Student: Our target is a bAvd-like domain-containing protein from Candidatus Kaiserbacteria, possibly a single domain of it: MRPSDGFDLPIFHSAYQLLLSVHARTGKFPKQDRYTIGERLQVLAMDFLGFIIRANAVRGDGRRELLSEASVTLDLFKVMLRLANDTKALPEKGYLDLANQSREIGRQLGGWIKST

The starting binder is a nanobody: QVQLVESGGGLVQAGGSLRLSCAASGATDGLVLMTWFRQAPGKEREFVAAVLKILDFKTYLPSVKGRFTISRDNAKNTVYLQMSSLKPEDTAVYYCGGGTMDSSDPSDSADYWGQGTQVTVSS

The predicted pose of the binder on its target:
Amino acid sequence: MRPSDGFDLPIFHSAYQLLLSVHARTGKFPKQDRYTIGERLQVLAMDFLGFIIRANAVRGDGRRELLSEASVTLDLFKVMLRLANDTKALPEKGYLDLANQSREIGRQLGGWIKST
Amino acid sequence: QVQLVESGGGLVQAGGSLRLSCAASGATDGLVLMTWFRQAPGKEREFVAAVLKILDFKTYLPSVKGRFTISRDNAKNTVYLQMSSLKPEDTAVYYCGGGTMDSSDPSDSADYWGQGTQVTVSS
């Protein structure tokens, strides 16, 4: 385990911060994008956090299944994030911020899966 | 520094409803996640539902989704579990757990625990 410094925080903390960041940035989307791409990003971030919370509460094969679902959810989130930037709903600075958070979470999740 | 007290348990017939409450007191500002768990005799503790203090975030054990609703009243520092369409399988001691961002043990589901409230569903 590594010391906490904002980039190495426990995965729950990272997923919670991602959801806050998504909420803040999707709130600034153009109106036509808020209830399409924006809503989808929010749902994916919420679903991801839900899988992490449940995985923390379960042991054994059930945990591995939940972590696998978290991984798929994060992959879909990254795809939708790129789409949000490509369609100009999400500016480059916001895209880089959320993409960096997602990559860090992915590394944490990979480590958790290996240790489970 | 944080105390959690569950209430609202009891005996109810199958198909019935109960509303559980979890009142938090003390240094509650750091609680970001409130969770309901349950434990039947001879079984492992099981996650039931969780809610964040902020945003409209809720997640449920699949077997209770659609029958149970978690909610919160931030002004009262209280979390509720509305249980409907109760089944004998729902019989357990229900525990409220509170989580902070500063948890030192990632393997523990909650930083604070209540003493539990018994729910018994008769057939």

With each chain numbered sequentially, rather than by an antibody scheme, how does it sit?

Tutor: All the structures and outcomes here are computed, and none has been tested experimentally. The nanobody lies across a helical, largely hydrophobic face. In CDR1, Val32 and Leu33 meet target Phe12, with Leu33 also on Ile53. In CDR2, Leu52, Ile54 and Leu55 cover the target helix from Tyr16 to His23, while Phe57 rests on target Met46, Leu49, Gly50 and Ile53. Framework residues Phe37, Phe47 and Pro62 lie farther along that second helix. From CDR3, Met101 reaches target Phe12, His13 and Tyr16, and Ser109 hydrogen-bonds to the backbone of target Asn56.

Student: What happens with glutamate in place of Val32?

Tutor: The predicted effect is strongly negative. Valine lies against target Phe12, whereas glutamate leaves it and hydrogen-bonds to Tyr16. The nanobody shifts, and its Met101 loses target His13. A longer, charged side chain probably fits poorly among these rings.

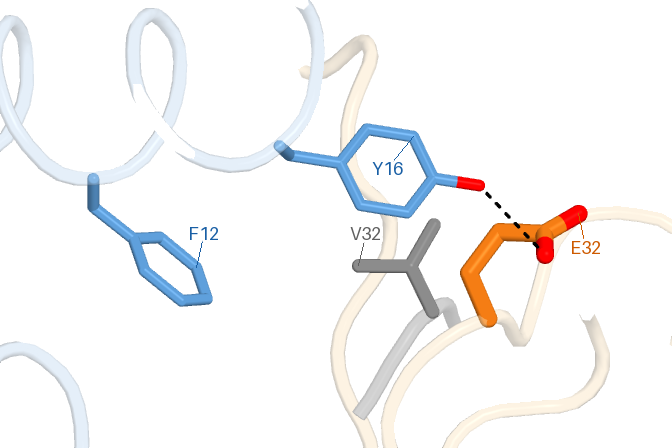
Glutamate in place of Val32 beside target Phe12 and Tyr16, with the old side chain gray, the new one orange and target residues blue. Dashes in these pictures mark polar contacts in a single prediction; the discussion ignores those that don't recur across predictions.

Student: And tryptophan in place of Leu33, tyrosine in place of Met101 and phenylalanine in place of Ser109?

Tutor: This mutant is far inferior by the score. It has no reliable placement, so its contacts cannot be read. Enlarging several side chains that already touch the target may overcrowd the interface.

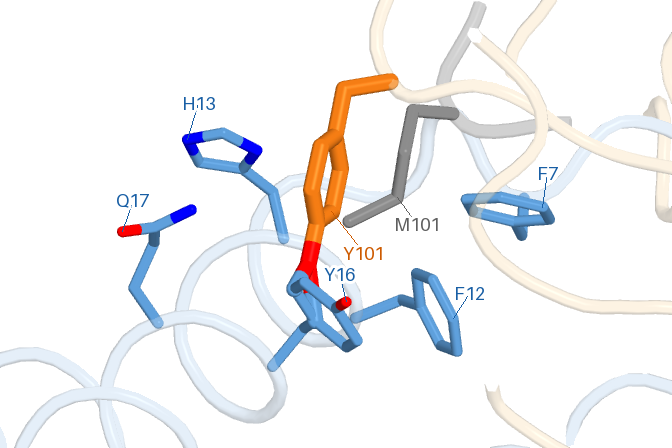
Tyrosine in place of Met101, with target Phe12, His13 and Tyr16.

Student: What about isoleucine in place of Val32, phenylalanine in place of Leu52 and valine in place of Thr59?

Tutor: It is predicted to bind much more weakly. Binder residue 32 moves from target Phe12 to Tyr16, Phe52 adds target Phe12 and Ile53, and Val59 adds target Arg54. But the nanobody moves, separating its Leu33, Leu55 and Phe57 from target Ile53, Leu19 and Gly50, respectively. The added bulk seems to displace existing packing.

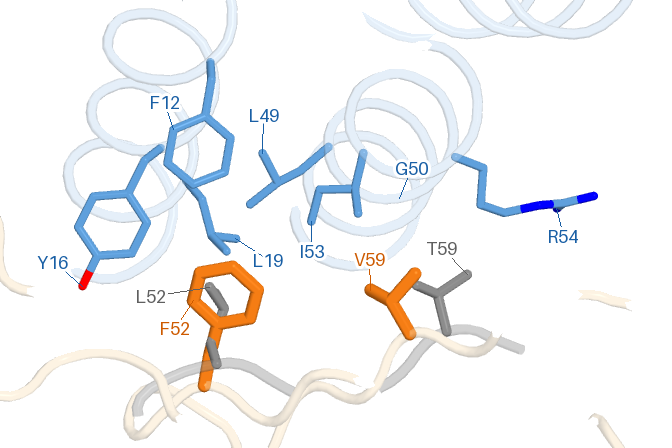
Phenylalanine in place of Leu52 and valine in place of Thr59, with target Phe12, Tyr16, Ile53 and Arg54.

Student: And isoleucine in place of Val32 alone?

Tutor: That is predicted to be harmful, though less so. It keeps target Phe12 and adds Tyr16, so the contacts do not explain the decline; space may be tight. The starting design remains the current lead.

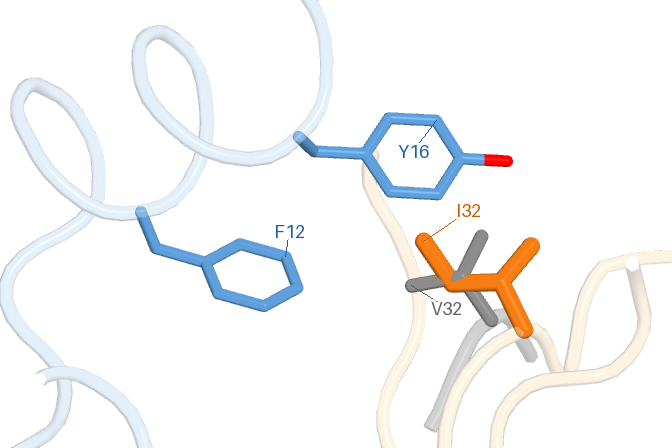
Isoleucine in place of Val32, beside target Phe12 and Tyr16.

Student: In CDR3, what about lysine in place of Gly99, aspartate in place of Ser104 and asparagine in place of Asp108?

Tutor: The predicted effect is positive, and this mutant becomes the current lead. None of the old residues holds a steady contact. Now Lys99 leans on target Phe12, Asp104 grazes target Arg2, and Asn108 stays free. Lysine's long chain suits an aromatic neighbor, but no swap can be credited individually.

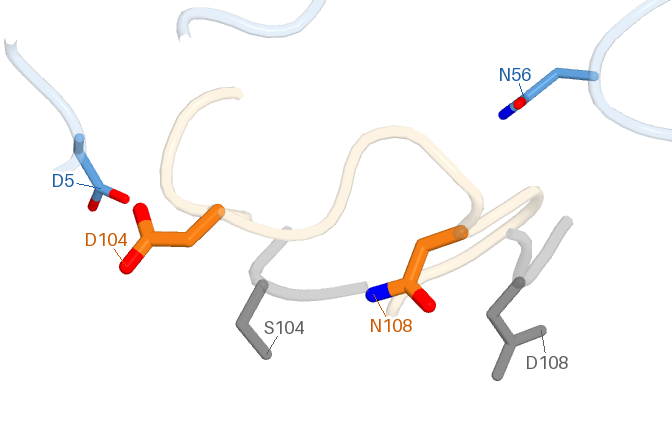
Aspartate in place of Ser104 and asparagine in place of Asp108, with target Asp5 and Asn56.

Student: How does glutamate in place of Thr59 fare?

Tutor: The mutant is predicted to bind more tightly. This CDR2 position keeps its contact with target Gly50 and now reaches Arg54, forming a salt bridge. Pairing those charges plausibly outweighs binder Phe47 losing target Ala57. The swap joins the current lead.

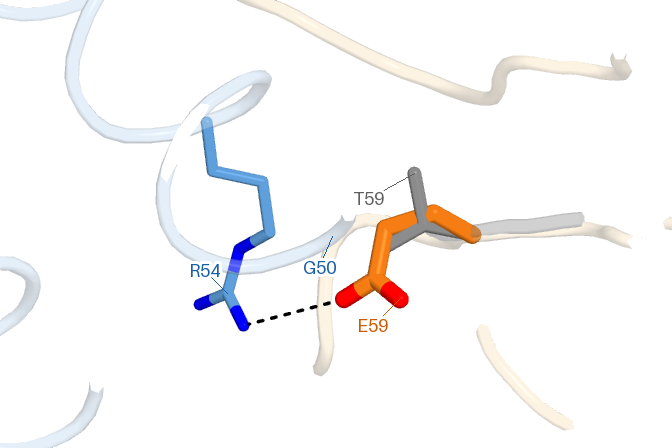
Glutamate in place of Thr59, with target Gly50 and Arg54.

Student: Suppose we have tyrosine in place of Phe57, phenylalanine in place of Met101 and tyrosine in place of Pro106?

Tutor: By the score, that is far inferior. Tyr57 loses target Leu49 and Ile53, and Phe101 loses target Phe12. Tyr106 trades target Pro10 for Trp112 and a hydrogen bond to the Gln108 backbone. New polar contacts apparently cannot replace the central hydrophobic packing.

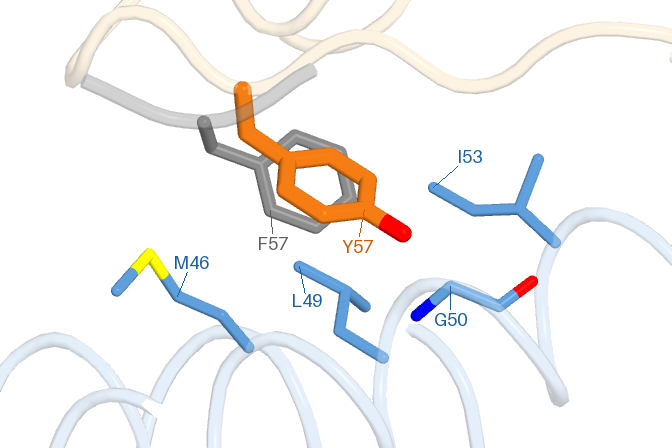
Tyrosine in place of Phe57, with target Met46, Leu49, Gly50 and Ile53.

Student: What does leucine in place of Met101 do?

Tutor: It is predicted to be harmless, with no clear gain. Leucine, similarly sized and hydrophobic, covers the same target Phe12, His13 and Tyr16. The current lead keeps methionine.

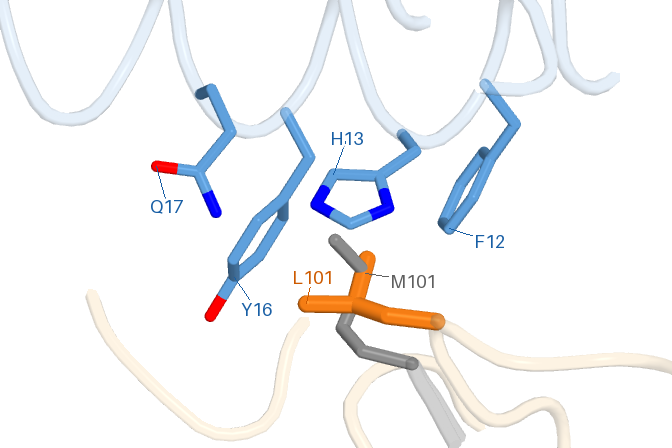
Leucine in place of Met101, with target Phe12, His13 and Tyr16.

Student: And isoleucine in place of Leu33, alanine in place of Ile54 and leucine in place of Pro106?

Tutor: The predicted effect is negative and large. Ile33 and Leu106 keep their predecessors' partners, Ala54 gives up a faint touch on target Leu20, and binder Ser109 loses its bond to target Asn56. Such modest changes hardly explain so big a drop.

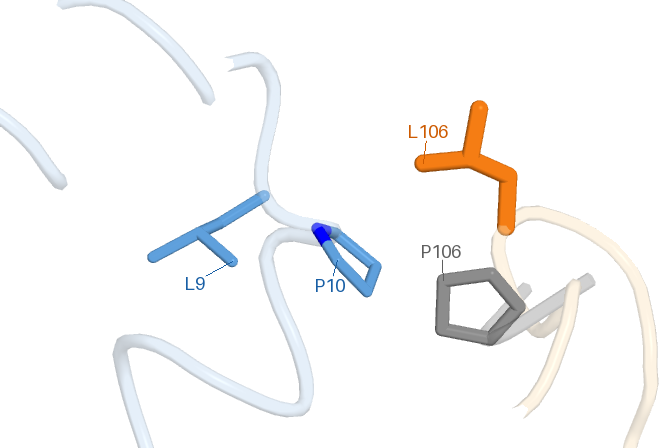
Leucine in place of Pro106 near target Leu9 and Pro10, with the old binder laid onto the new pose.

Student: What about serine in place of Asp29?

Tutor: The predicted effect is neutral. Neither side chain at this CDR1 position steadily engages the target, and the current lead stands.

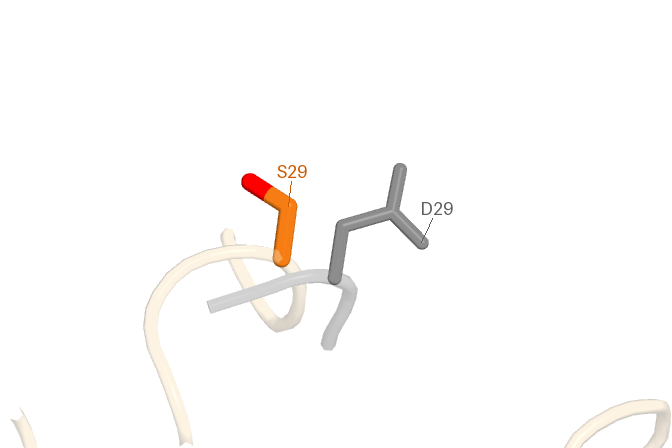
Serine in place of Asp29, with no target residue close enough to draw.

Student: How about tyrosine in place of Leu55, lysine in place of Pro106 and threonine in place of Ser107?

Tutor: This mutant is predicted to bind more weakly. Tyr55 keeps target Leu19 and His23 and adds Met46, but Lys106 lets go of target Pro10, and Thr107 no longer brushes target Asn56. Loosening CDR3 may cost more than the tyrosine offers.

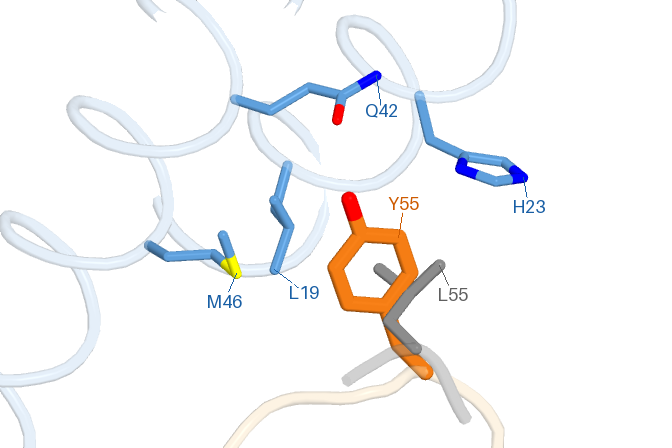
Tyrosine in place of Leu55, with target Leu19, His23 and Met46.

Student: And tryptophan in place of Val32, asparagine in place of Asp56 and arginine in place of Ser107?

Tutor: Together they are predicted to be very harmful. Trp32 meets target Phe12 and Tyr16, as valine does in the current lead, while the other new residues make little or no contact. The nanobody shifts, its Leu33 losing target Phe12 and its Ser109 the bond to target Asn56. Crowding at position 32 would fit the earlier swaps there.

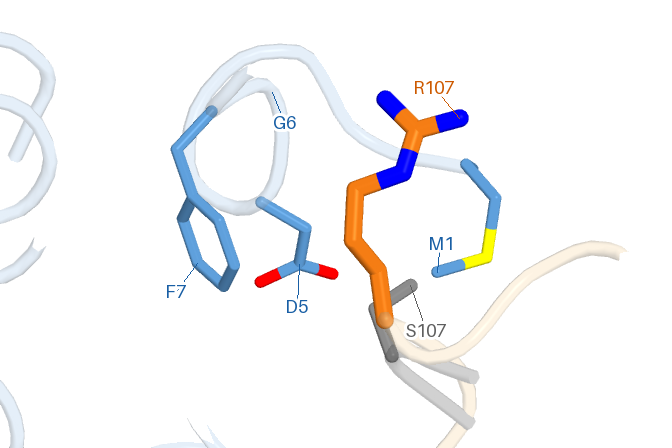
Arginine in place of Ser107, with target Met1, Asp5, Gly6 and Phe7.

Student: What comes of tyrosine in place of Leu33, phenylalanine in place of Asp56 and asparagine in place of Ser109?

Tutor: Much weaker binding is predicted. Asn109 hydrogen-bonds to target Ile53 and Asn56, and Phe56 only skims target Met46, as aspartate does. However, Tyr33 loses target Ile53 and the binder settles differently. Leucine may be better shaped to span target Phe12 and Ile53.

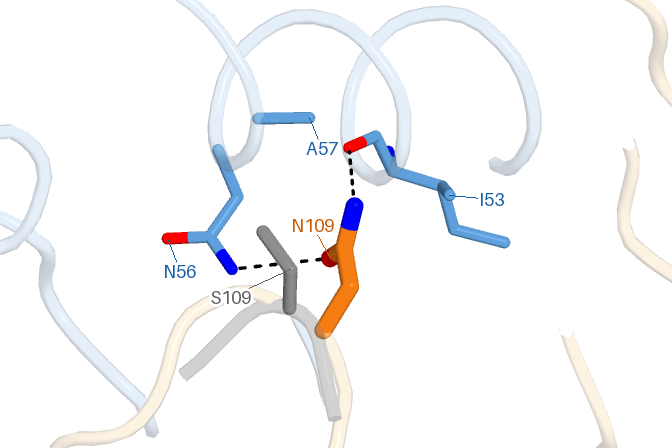
Asparagine in place of Ser109, with target Ile53, Asn56 and Ala57.

Student: Consider histidine in place of Leu52, serine in place of Leu55 and arginine in place of Ser109.

Tutor: That mutant is far inferior by the score, and its position on the target is too uncertain to interpret. The old leucines cover target Tyr16, Leu49, Leu19 and His23, so polar replacements may remove needed hydrophobic surface. The arginine could also be too large.

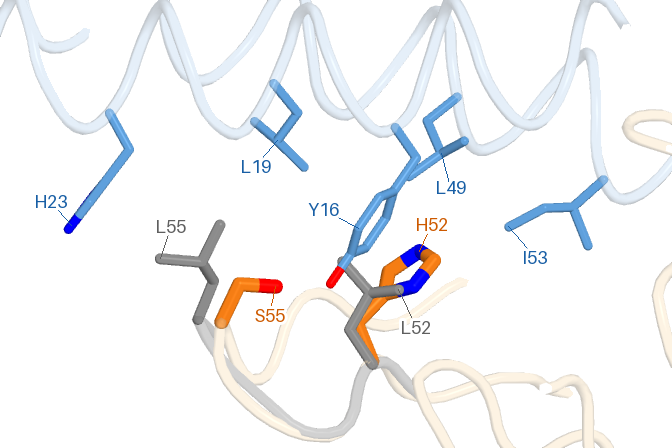
Histidine in place of Leu52 and serine in place of Leu55, laid onto the earlier pose beside target Tyr16, Leu19, His23 and Leu49.

Student: What about threonine in place of Leu55, leucine in place of Glu59 and leucine in place of Met101?

Tutor: The predicted effect is strongly negative. Thr55 falls short of target Leu19 and His23, Leu59 cannot form the salt bridge to target Arg54, and binder Phe57 loses target Leu49 and Ile53. Leu101 keeps its contacts and is harmless alone, so suspicion falls on the other swaps.

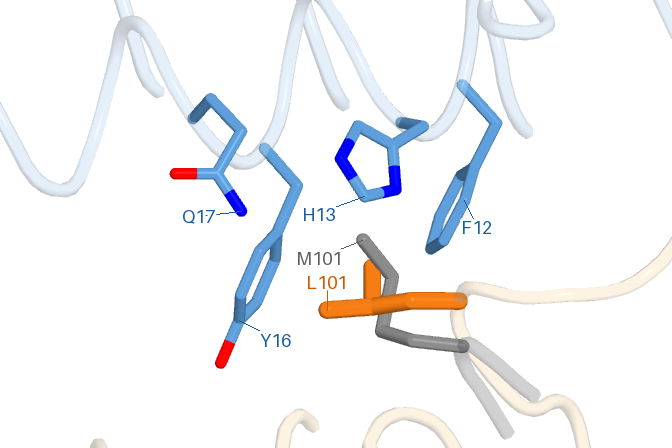
Leucine in place of Met101, beside target Phe12, His13 and Tyr16.

Student: And leucine in place of Met101, phenylalanine in place of Asp105 and glycine in place of Ser107?

Tutor: These are predicted to be helpful, and all enter the current lead. Where Asp105 has no steady partner, Phe105 nestles among target Phe12, Ile52, Ile53, Asn56 and Trp112. The Gly107 backbone bonds to target Asn56, and binder Asp104 gains bonds to the target backbone at Ile11 and Phe12, though Ser109 loses its bond to the target backbone. Filling a hydrophobic hollow is a plausible cause, but glycine's flexibility may also help the loop settle. Leu101 simply keeps methionine's partners.

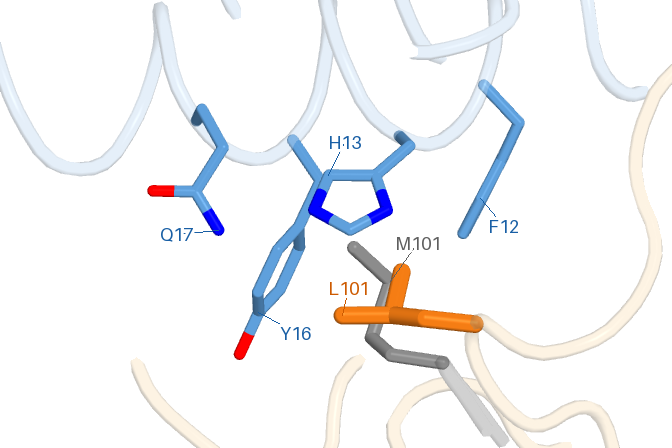
Leucine in place of Met101, with target Phe12, His13, Tyr16 and Gln17.

Student: How do tyrosine in place of Leu55, leucine in place of Lys99 and tryptophan in place of Pro106 compare?

Tutor: They are far inferior by the score. Tyr55 again adds target Met46, while Leu99 and Trp106 retain target Phe12 and Trp112, respectively. Nearby, though, Leu101 loses target Phe12, and Asp104 loses target Pro10 and its bond to Ile11. This suggests a disturbed CDR3 fit.

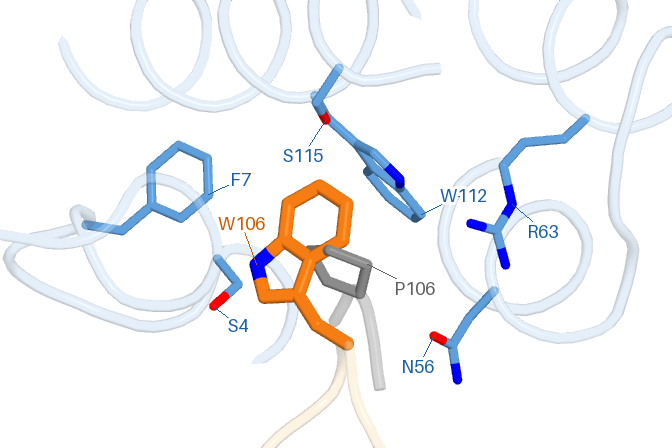
Tryptophan in place of Pro106, with target Phe7, Asn56, Arg63 and Trp112.

Student: What about isoleucine in place of Leu101?

Tutor: It is level by the score. Moving the branch point preserves contact with target Phe12, His13 and Tyr16, and leucine stays.

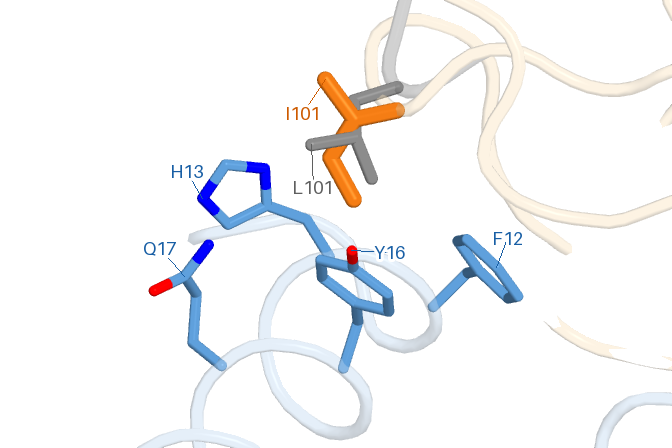
Isoleucine in place of Leu101, with target Phe12, His13 and Tyr16.

Student: And phenylalanine in place of Leu101?

Tutor: That is predicted to be harmless, leaving the current lead unchanged. The ring meets the same target residues as leucine. This hints that the earlier mutant containing Phe101 suffers from its companion swaps, although the surrounding loop differs.

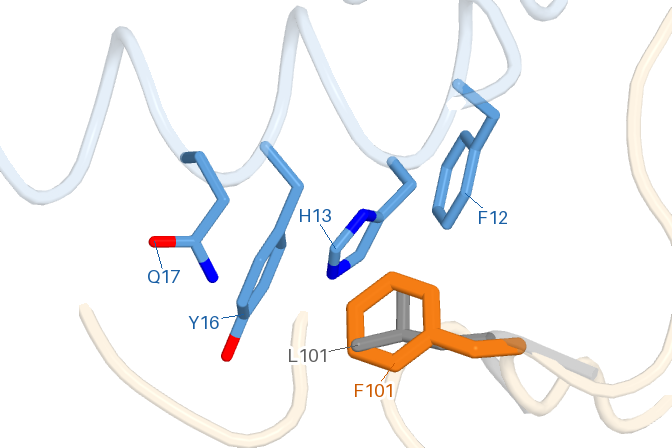
Phenylalanine in place of Leu101, with target Phe12, His13 and Tyr16.

Student: Which design is best overall?

Tutor: The current lead, carrying Glu59, Lys99, Leu101, Asp104, Phe105, Gly107 and Asn108. It is far superior to the start by the score, and its interface is predicted with confidence. Its sequence is: QVQLVESGGGLVQAGGSLRLSCAASGATDGLVLMTWFRQAPGKEREFVAAVLKILDFKEYLPSVKGRFTISRDNAKNTVYLQMSSLKPEDTAVYYCGGKTLDSDFPGNSADYWGQGTQVTVSS

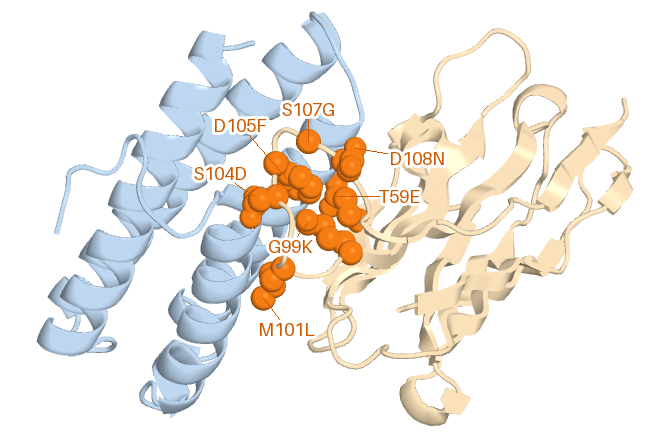
The final complex, with the target pale blue, the binder pale orange and side chains that differ from the start as orange spheres.

Student: So what does this target want from a binder?

Tutor: The predictions favor a closely fitted hydrophobic center with polar contacts around it. That means compact Val32 and Leu33 by target Phe12, Leu52 on target Tyr16 and Leu49, Leu55 on target Leu19 and His23, and Phe57 across the target helix around Gly50. Beside these, binder position 59 favors glutamate, paired with target Arg54.

In CDR3, position 101 accepts methionine, leucine, isoleucine or phenylalanine. The favored loop also sets Lys99 against target Phe12, Asp104 against the neighboring target backbone, Phe105 between target Phe12 and Trp112, and Gly107 by target Asn56, although those swaps are supported only in groups.

The predictions argue against enlarging or charging binder position 32. Less certainly, since the swaps come in combinations, they discourage aromatic rings at 33 and 52, small polar residues at 55, tyrosine at 57, and bulky replacements for Pro106 or Ser109. Added contacts tend to pay only when the central packing stays in place.